Tuning a minibinder against ClpS

The starting design was a 92-residue minibinder modelled against the ATP-dependent Clp protease adapter protein ClpS from Mastigocoleus. All structures and binding effects here are computed predictions, and experiments might show something different.

Target sequence: MSVETIEKRSTSRKIAPRYRVLLHNDPFNSMEYVVQVLLTTVPSLTQPQAVSIMMEAHTSGVALVITCALEHAEFYSETLKENGLTSTIEPED

Starting design: QSLSNFTFEVIDENGDTQTLTFKQLIEFFRDLERKAAGSKSSDAEGPVLRVTAKESDDGKEDYIEFSINLDPKGPRLFRIFMRPAEADEDDQ

Modelled complex:
């Protein structure tokens, strides 16, 4: 005889909604400054990743910085903007 | 650390290597952009210059890859390894 009288919250493993942090082309700041801000703001980036993101934004107009949970994405994007860069976030889905 | 404290070892498809400062790397990249923009293949294929970070085959470091697709030769690849301006220290 089961003691539970109501089905449990049968939630599968929760997958937190993921958000893309985007960096947009920046004709105003030096490339060195953009890389420095990226590395300081998003500590999980390696130096080659930060340089690649900066160059791709330059060439393509936009580059993906990182995909993460909303709270981190908001923080990263706001911090990039506080340092004078252009950034947006969008849901991965 | 500042990017001025690094050199960039650029290796082409033939294995030819040159060592650049960051400013020289930017100039190299801009020259590729000009070649891509002036090529008839860039007109026919759309965006032809890509930049990506990749992990080396042994997984010990990341590098930057430039891919420039100029018809009819197919894409040319450049691998760029960042090196500290000072000598490495082995932990063994």
């Amino acid at each position: 005889m089961s003691v539970e009288t109501i089905e449990k919250r049968s939630t599968s493993r929760k997958i937190a909604p993921r958000y893309r942090v985007l960096l947009h082309n920046d004709p105003f700041n030096s490339m060195e400054y953009v890389v420095q801000v990226l590395l300081t703001t998003v500590p999980s980036l390696t130096q080659p990743q930060a340089v690649s993101i900066m160059m791709e934004a330059h060439t393509s107009g936009v580059a993906l910085v990182i995909t993460c949970a909303l709270e981190h994405a908001e923080f990263y994007s706001e911090t990039l903007k506080e340092n004078g860069l252009t950034s947006t976030i969008e849901p991965e889905d | 650390q500042s990017l001025s404290n690094f050199t960039f070892e650029v290796i082409d498809e033939n294995g030819d290597t040159q060592t650049l400062t960051f400013k020289q790397l930017i100039e190299f990249f801009r020259d590729l952009e000009r070649k891509a923009a002036g090529s008839k293949s860039s007109d026919a294929e759309g965006p032809v210059l890509r930049v990506t970070a990749k992990e080396s085959d042994d997984g010990k470091e990341d590098y930057i890859e430039f891919s420039i697709n100029l018809d009819p030769k197919g894409p040319r690849l450049f691998r760029i390894f960042m090196r500290p301006a000072e000598a490495d220290e082995d932990d063994q």

The binder laid a helix and several strands against a mostly helical surface. On its helix, F22 and I26 met target M31, F29 covered target M55 and T59, and E33 hydrogen bonded to target H58 and T59. Its third strand made backbone hydrogen bonds from V51 to target E56 and from A53 to target S52. Binder D62, I64 and M82 gathered around target P48. Every change below is on the binder and was made to the current lead, initially this design.

Round 1. T21S altered a loop residue with no steady target contact, and A53Q replaced the alanine resting against target Q49. Predicted binding after the pair was sharply reduced. Q53 only grazed target Q49 and S52, and the hydrogen bonds from binder V51 and D62 disappeared. A longer side chain may have pushed the strand away, though this round could not separate the changes.

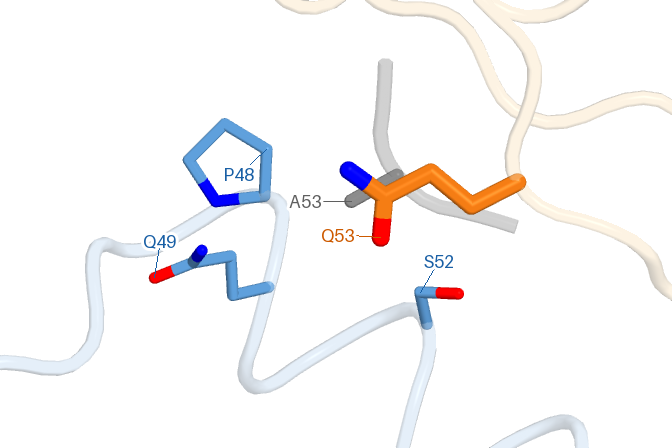
A53Q near target P48, Q49 and S52, with the old side chain gray, the new one orange and target residues blue. Here and below, any dashes link polar atoms that lie close in one sampled model; the discussion ignores those that don't recur across predictions.

Round 2. L3F and I64F put aromatic rings in place of a loop leucine touching target E32 and V35 and a fourth-strand isoleucine touching target P48 and V51. This variant was predicted to underperform the current lead badly. It had no reliable docked position, so crowding by either ring was only a guess.

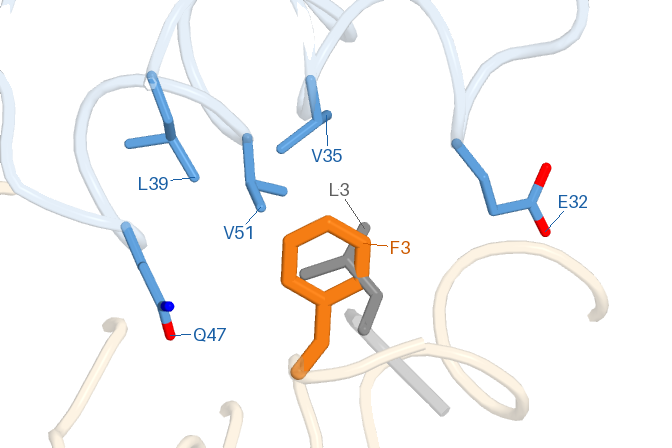
L3F with target E32, V35, L39, Q47 and V51.

Round 3. F29M and F66W changed two phenylalanines that lay against target M55, with F29 also reaching target T59. Modelled binding deteriorated greatly. The binder shifted: M29 kept only target M55, while W66 moved onto target V51 and S52 and hydrogen bonded to the latter. The backbone bond from binder V51 to target E56 was lost, so the new contacts apparently did not make up for the displacement.

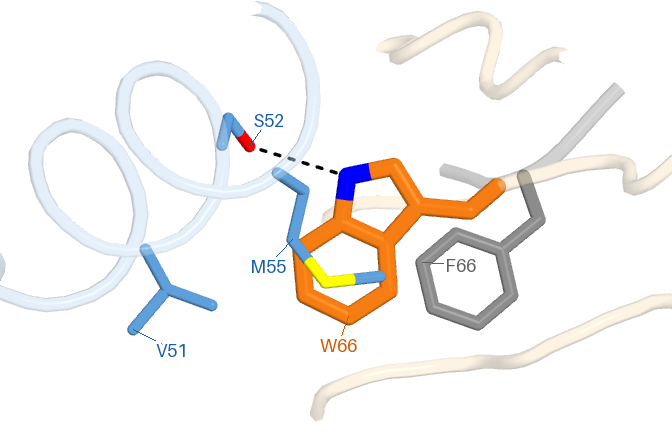
F66W with target V51, S52 and M55.

Round 4. A53Q came alone, replacing the third-strand alanine that touched target Q49 and bonded through its backbone to target S52. With this change, predicted binding weakened severely. Q53 leaned on target S52 without that bond, and binder V51 lost its bond to target E56. The strand probably needed a small residue here to lie close enough.

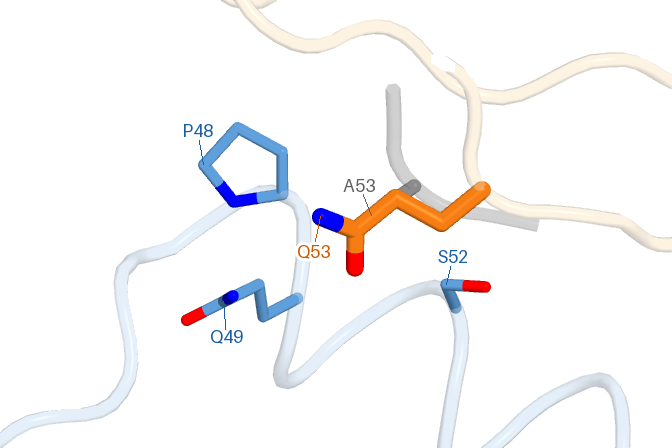
A53Q beside target P48, Q49 and S52.

Round 5. V51P replaced the valine that sat against target S52 and M55 and bonded to target E56, while D62Y replaced the aspartate that bonded to target T46 beside P48. Versus the current lead, this was predicted to be a much weaker binder. P51 made a backbone bond to target S52 instead of E56, and Y62 kept only the target P48 contact. Proline has no backbone NH and tyrosine lacks a carboxylate, so either could have upset the polar pairing.

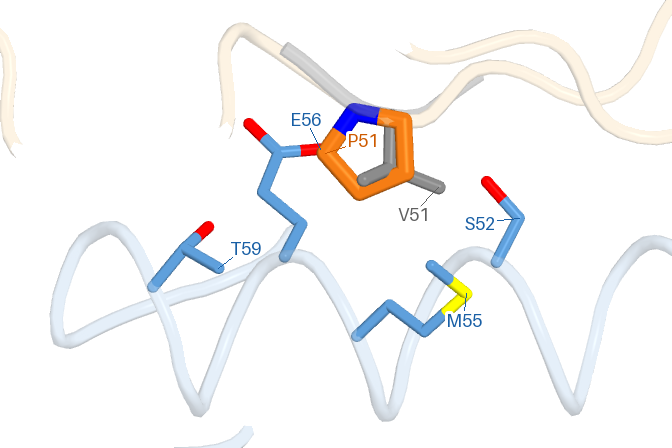
V51P with target S52, M55, E56 and T59.

Round 6. T52L changed a third-strand residue that just brushed target S52, and M82L changed the fifth-strand methionine lying on target Q47 and P48. Predicted binding went down. Both leucines kept the old contacts, but the bond from binder V51 to target E56 vanished. The contacts did not reveal which change was responsible.

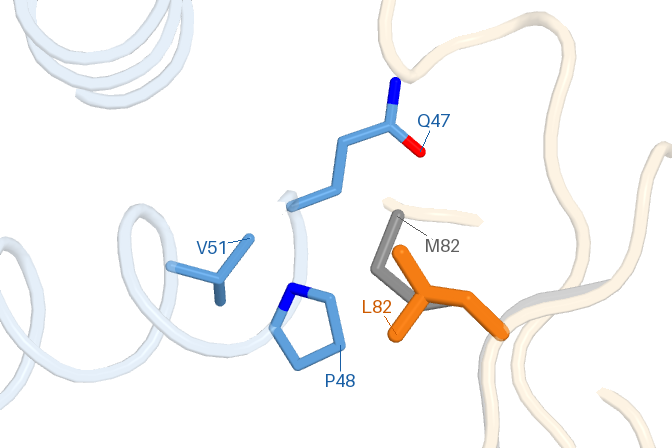
M82L with target Q47, P48 and V51.

Round 7. F66W on its own enlarged the fourth-strand ring touching target M55. Computed binding afterwards was greatly reduced. W66 still touched that methionine, yet binder V51 again lost its bond to target E56. The bulkier ring may have propped the neighbouring strand away from the target helix.

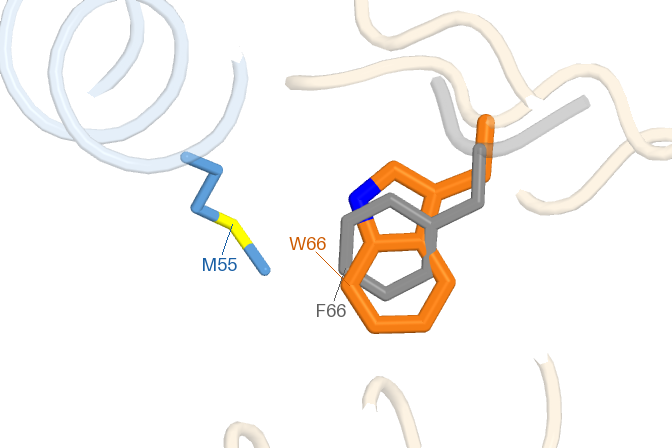
F66W beside target M55.

Round 8. F22Y added a hydroxyl to the helix residue nestled against target M31, E32 and M54, and M82W enlarged the side chain on target Q47 and P48. The variant fell far short of the current lead in predicted binding. No dependable pose emerged. Burying a hydroxyl among methionines or fitting in a tryptophan could each have been costly.

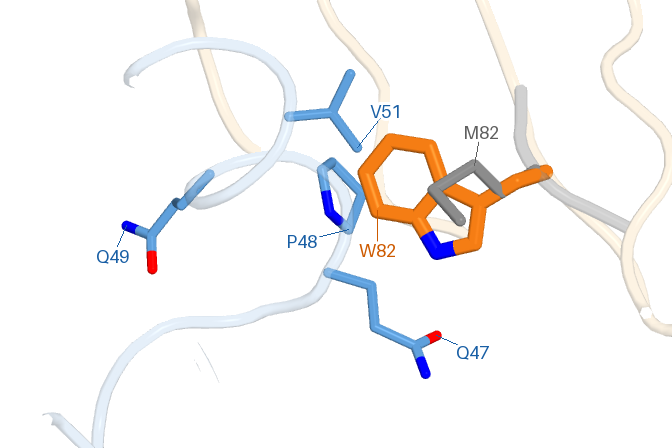
M82W with target Q47, P48, Q49 and V51, the variant laid onto the earlier design's pose.

Round 9. V51R put a long, charged side chain where valine had met target S52, M55 and E56. Modelled binding deteriorated sharply. R51 held no steady contact, and binder D62 and I64 both came off target P48. Although the acidic target E56 was nearby, this spot seemed to suit a compact nonpolar residue with a normal backbone.

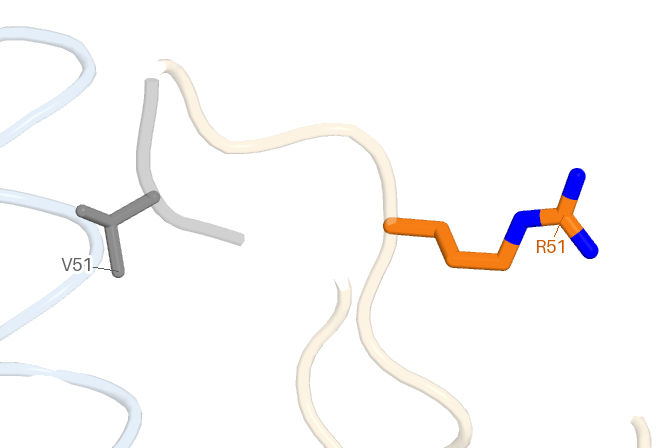
V51R, with the old binder laid onto the new pose and no target residue close enough to draw.

Round 10. D62P replaced the fourth-strand aspartate that bonded to target T46 and touched P48. With proline there, predicted binding weakened greatly. The target P48 contact survived, but the T46 bond went, as did the bond from binder V51 to target E56. Losing the carboxylate and distorting the strand were both plausible causes.

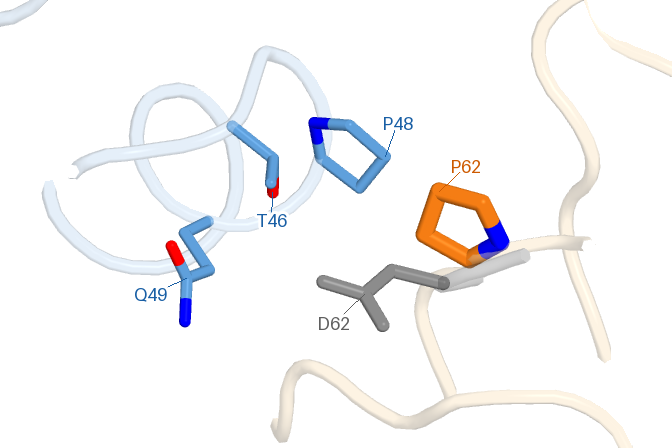
D62P with target T46, P48 and Q49.

Round 11. F29N put a small polar residue in place of the helix phenylalanine covering target M55 and T59. Versus the current lead, this was predicted to be the stronger binder, and it became the new lead. N29 still touched target M55, while binder V51 gained packing against target E56. Removing the ring may have let the strand settle closer. Methionine had come paired with F66W in round 3, so that result said little about this position.

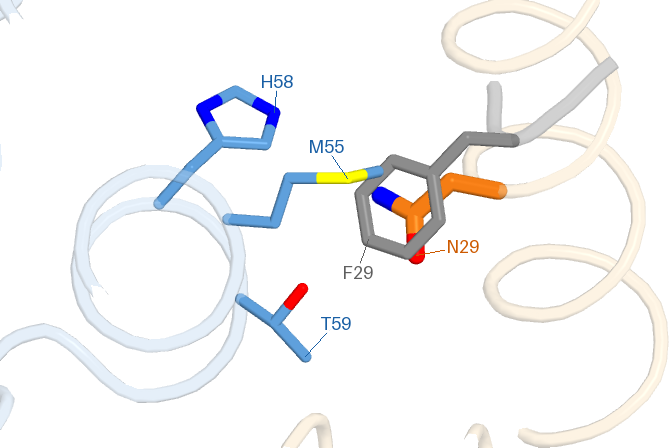
F29N with target M55, H58 and T59.

Round 12. G46D, on the lead now carrying F29N, changed a loop glycine with no steady target contact. Predicted binding stayed about the same, and the change was not kept. D46 made no lasting contact either, probably being too far away to matter, although binder R50 picked up target E56.

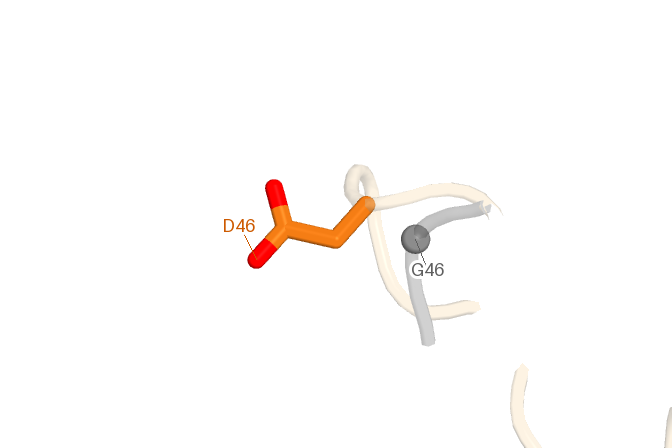
G46D, with no target residue close enough to draw.

Round 13. A53K lengthened the residue against target Q49, and D62S shortened the one bonding to target T46. Predicted binding after these changes was drastically reduced, and the binder could not be placed with confidence. Lysine may have crowded the strand as glutamine seemed to, and serine may have fallen short of target T46.

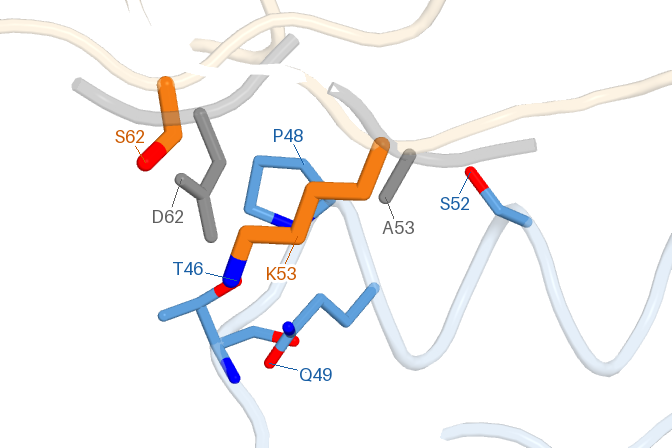
A53K and D62S with target T46, P48, Q49 and S52, the variant laid onto the earlier design's pose.

Round 14. A53Q was tried on the F29N lead, where the alanine still touched target Q49. It was predicted to underperform that lead by a wide margin. Q53 found no steady partner, and binder V51 lost both its packing on target S52 and its bond to target E56. The smaller residue 29 had apparently made no extra room here.

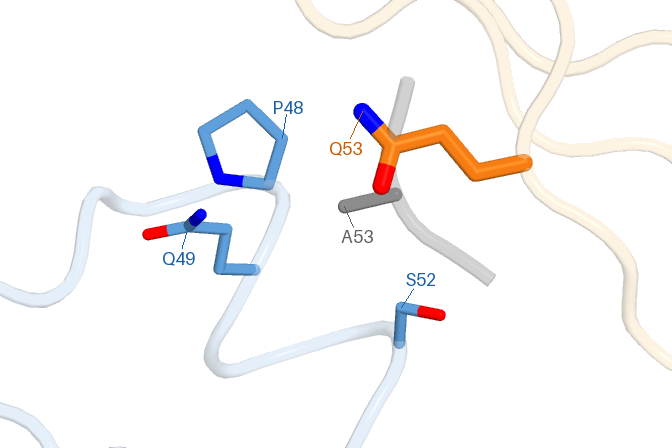
A53Q next to target P48, Q49 and S52.

Round 15. L3Q made polar the loop leucine touching target E32, V35 and V51, while L49I reshaped a third-strand leucine on target T59. Computed binding deteriorated greatly, leaving no trustworthy pose. Loss of nonpolar cover over the target valines was one possible cause, but neither change was isolated.

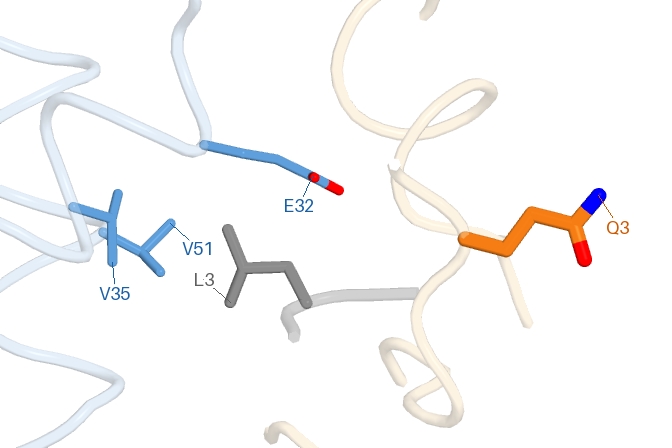
L3Q with target E32, V35 and V51, the variant laid onto the earlier design's pose.

Round 16. L25F enlarged a helix leucine resting against target M55. With it, predicted binding weakened drastically. The docking became uncertain, so no new contacts could be read, but the result fitted the idea that space around that methionine was tight.

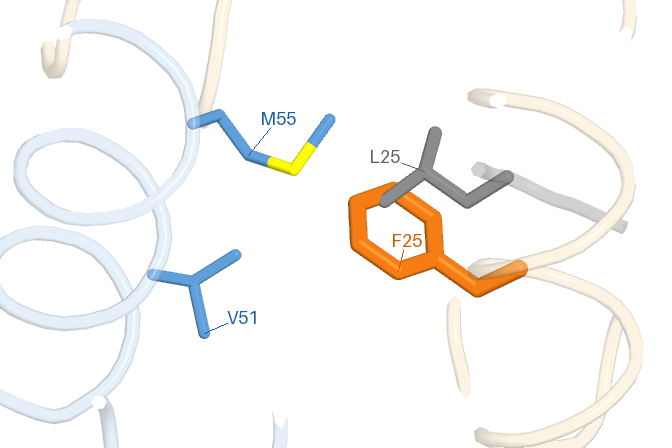
L25F with target V51 and M55.

Round 17. D62E added one carbon to the acid that bonded to target T46 beside P48, and F66I removed the ring on target M55. Versus the current lead, this was predicted to be the stronger binder, and both changes were kept. E62 hydrogen bonded to target T46 and Q49 and packed against both of them and P48, while I66 only grazed target M55. Binder N29 gained a bond to target T59 and E33 one to target H58, though binder T52 lost a backbone bond to target S52. Longer reach and less crowding could both have helped, and the credit could not be divided.

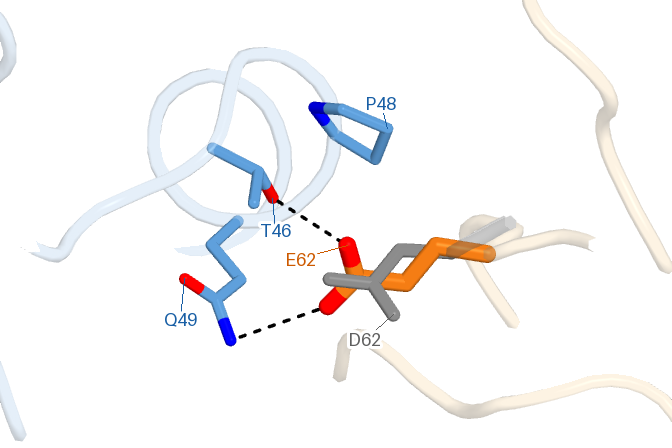
D62E with target T46, P48 and Q49.

The best design overall carried F29N, D62E and F66I, and was predicted to bind far better than the start, with a confidently modelled interface.

Final design: QSLSNFTFEVIDENGDTQTLTFKQLIEFNRDLERKAAGSKSSDAEGPVLRVTAKESDDGKEEYIEISINLDPKGPRLFRIFMRPAEADEDDQ

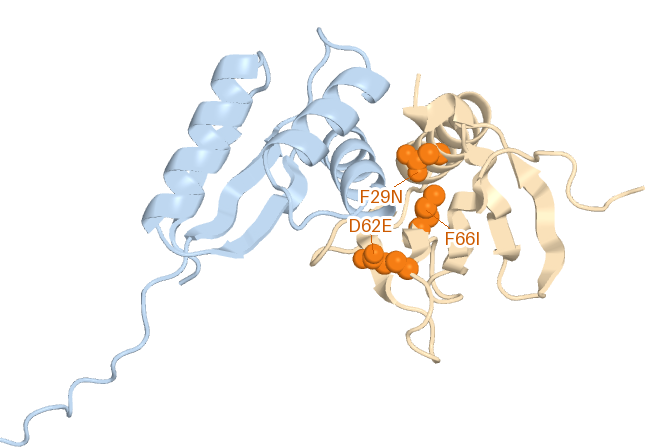
The whole final complex, with the target pale blue, the binder pale orange and the side chains that differ from the start as orange spheres.

For this target, the predictions favored a binder strand lying close along the helix bearing target S52 and E56, with compact V51 and small A53 supplying backbone hydrogen bonds. Many weaker variants lost the bond to target E56. Around target M55 they favored modest side chains: binder L25, N29 and, as part of a pair, I66. Polar groups suited the edges, with an acid at binder 62 facing target T46 and Q49, and binder N29 and E33 facing target T59 and H58.

Binder L3, F22, I64 and M82 supplied nonpolar cover over target V35, M31, M54 and P48, and looked worth keeping, although they were only changed in pairs. The models argued against long side chains at binder 51 or 53, larger rings at 25 or 66, and proline or loss of the acid at 62.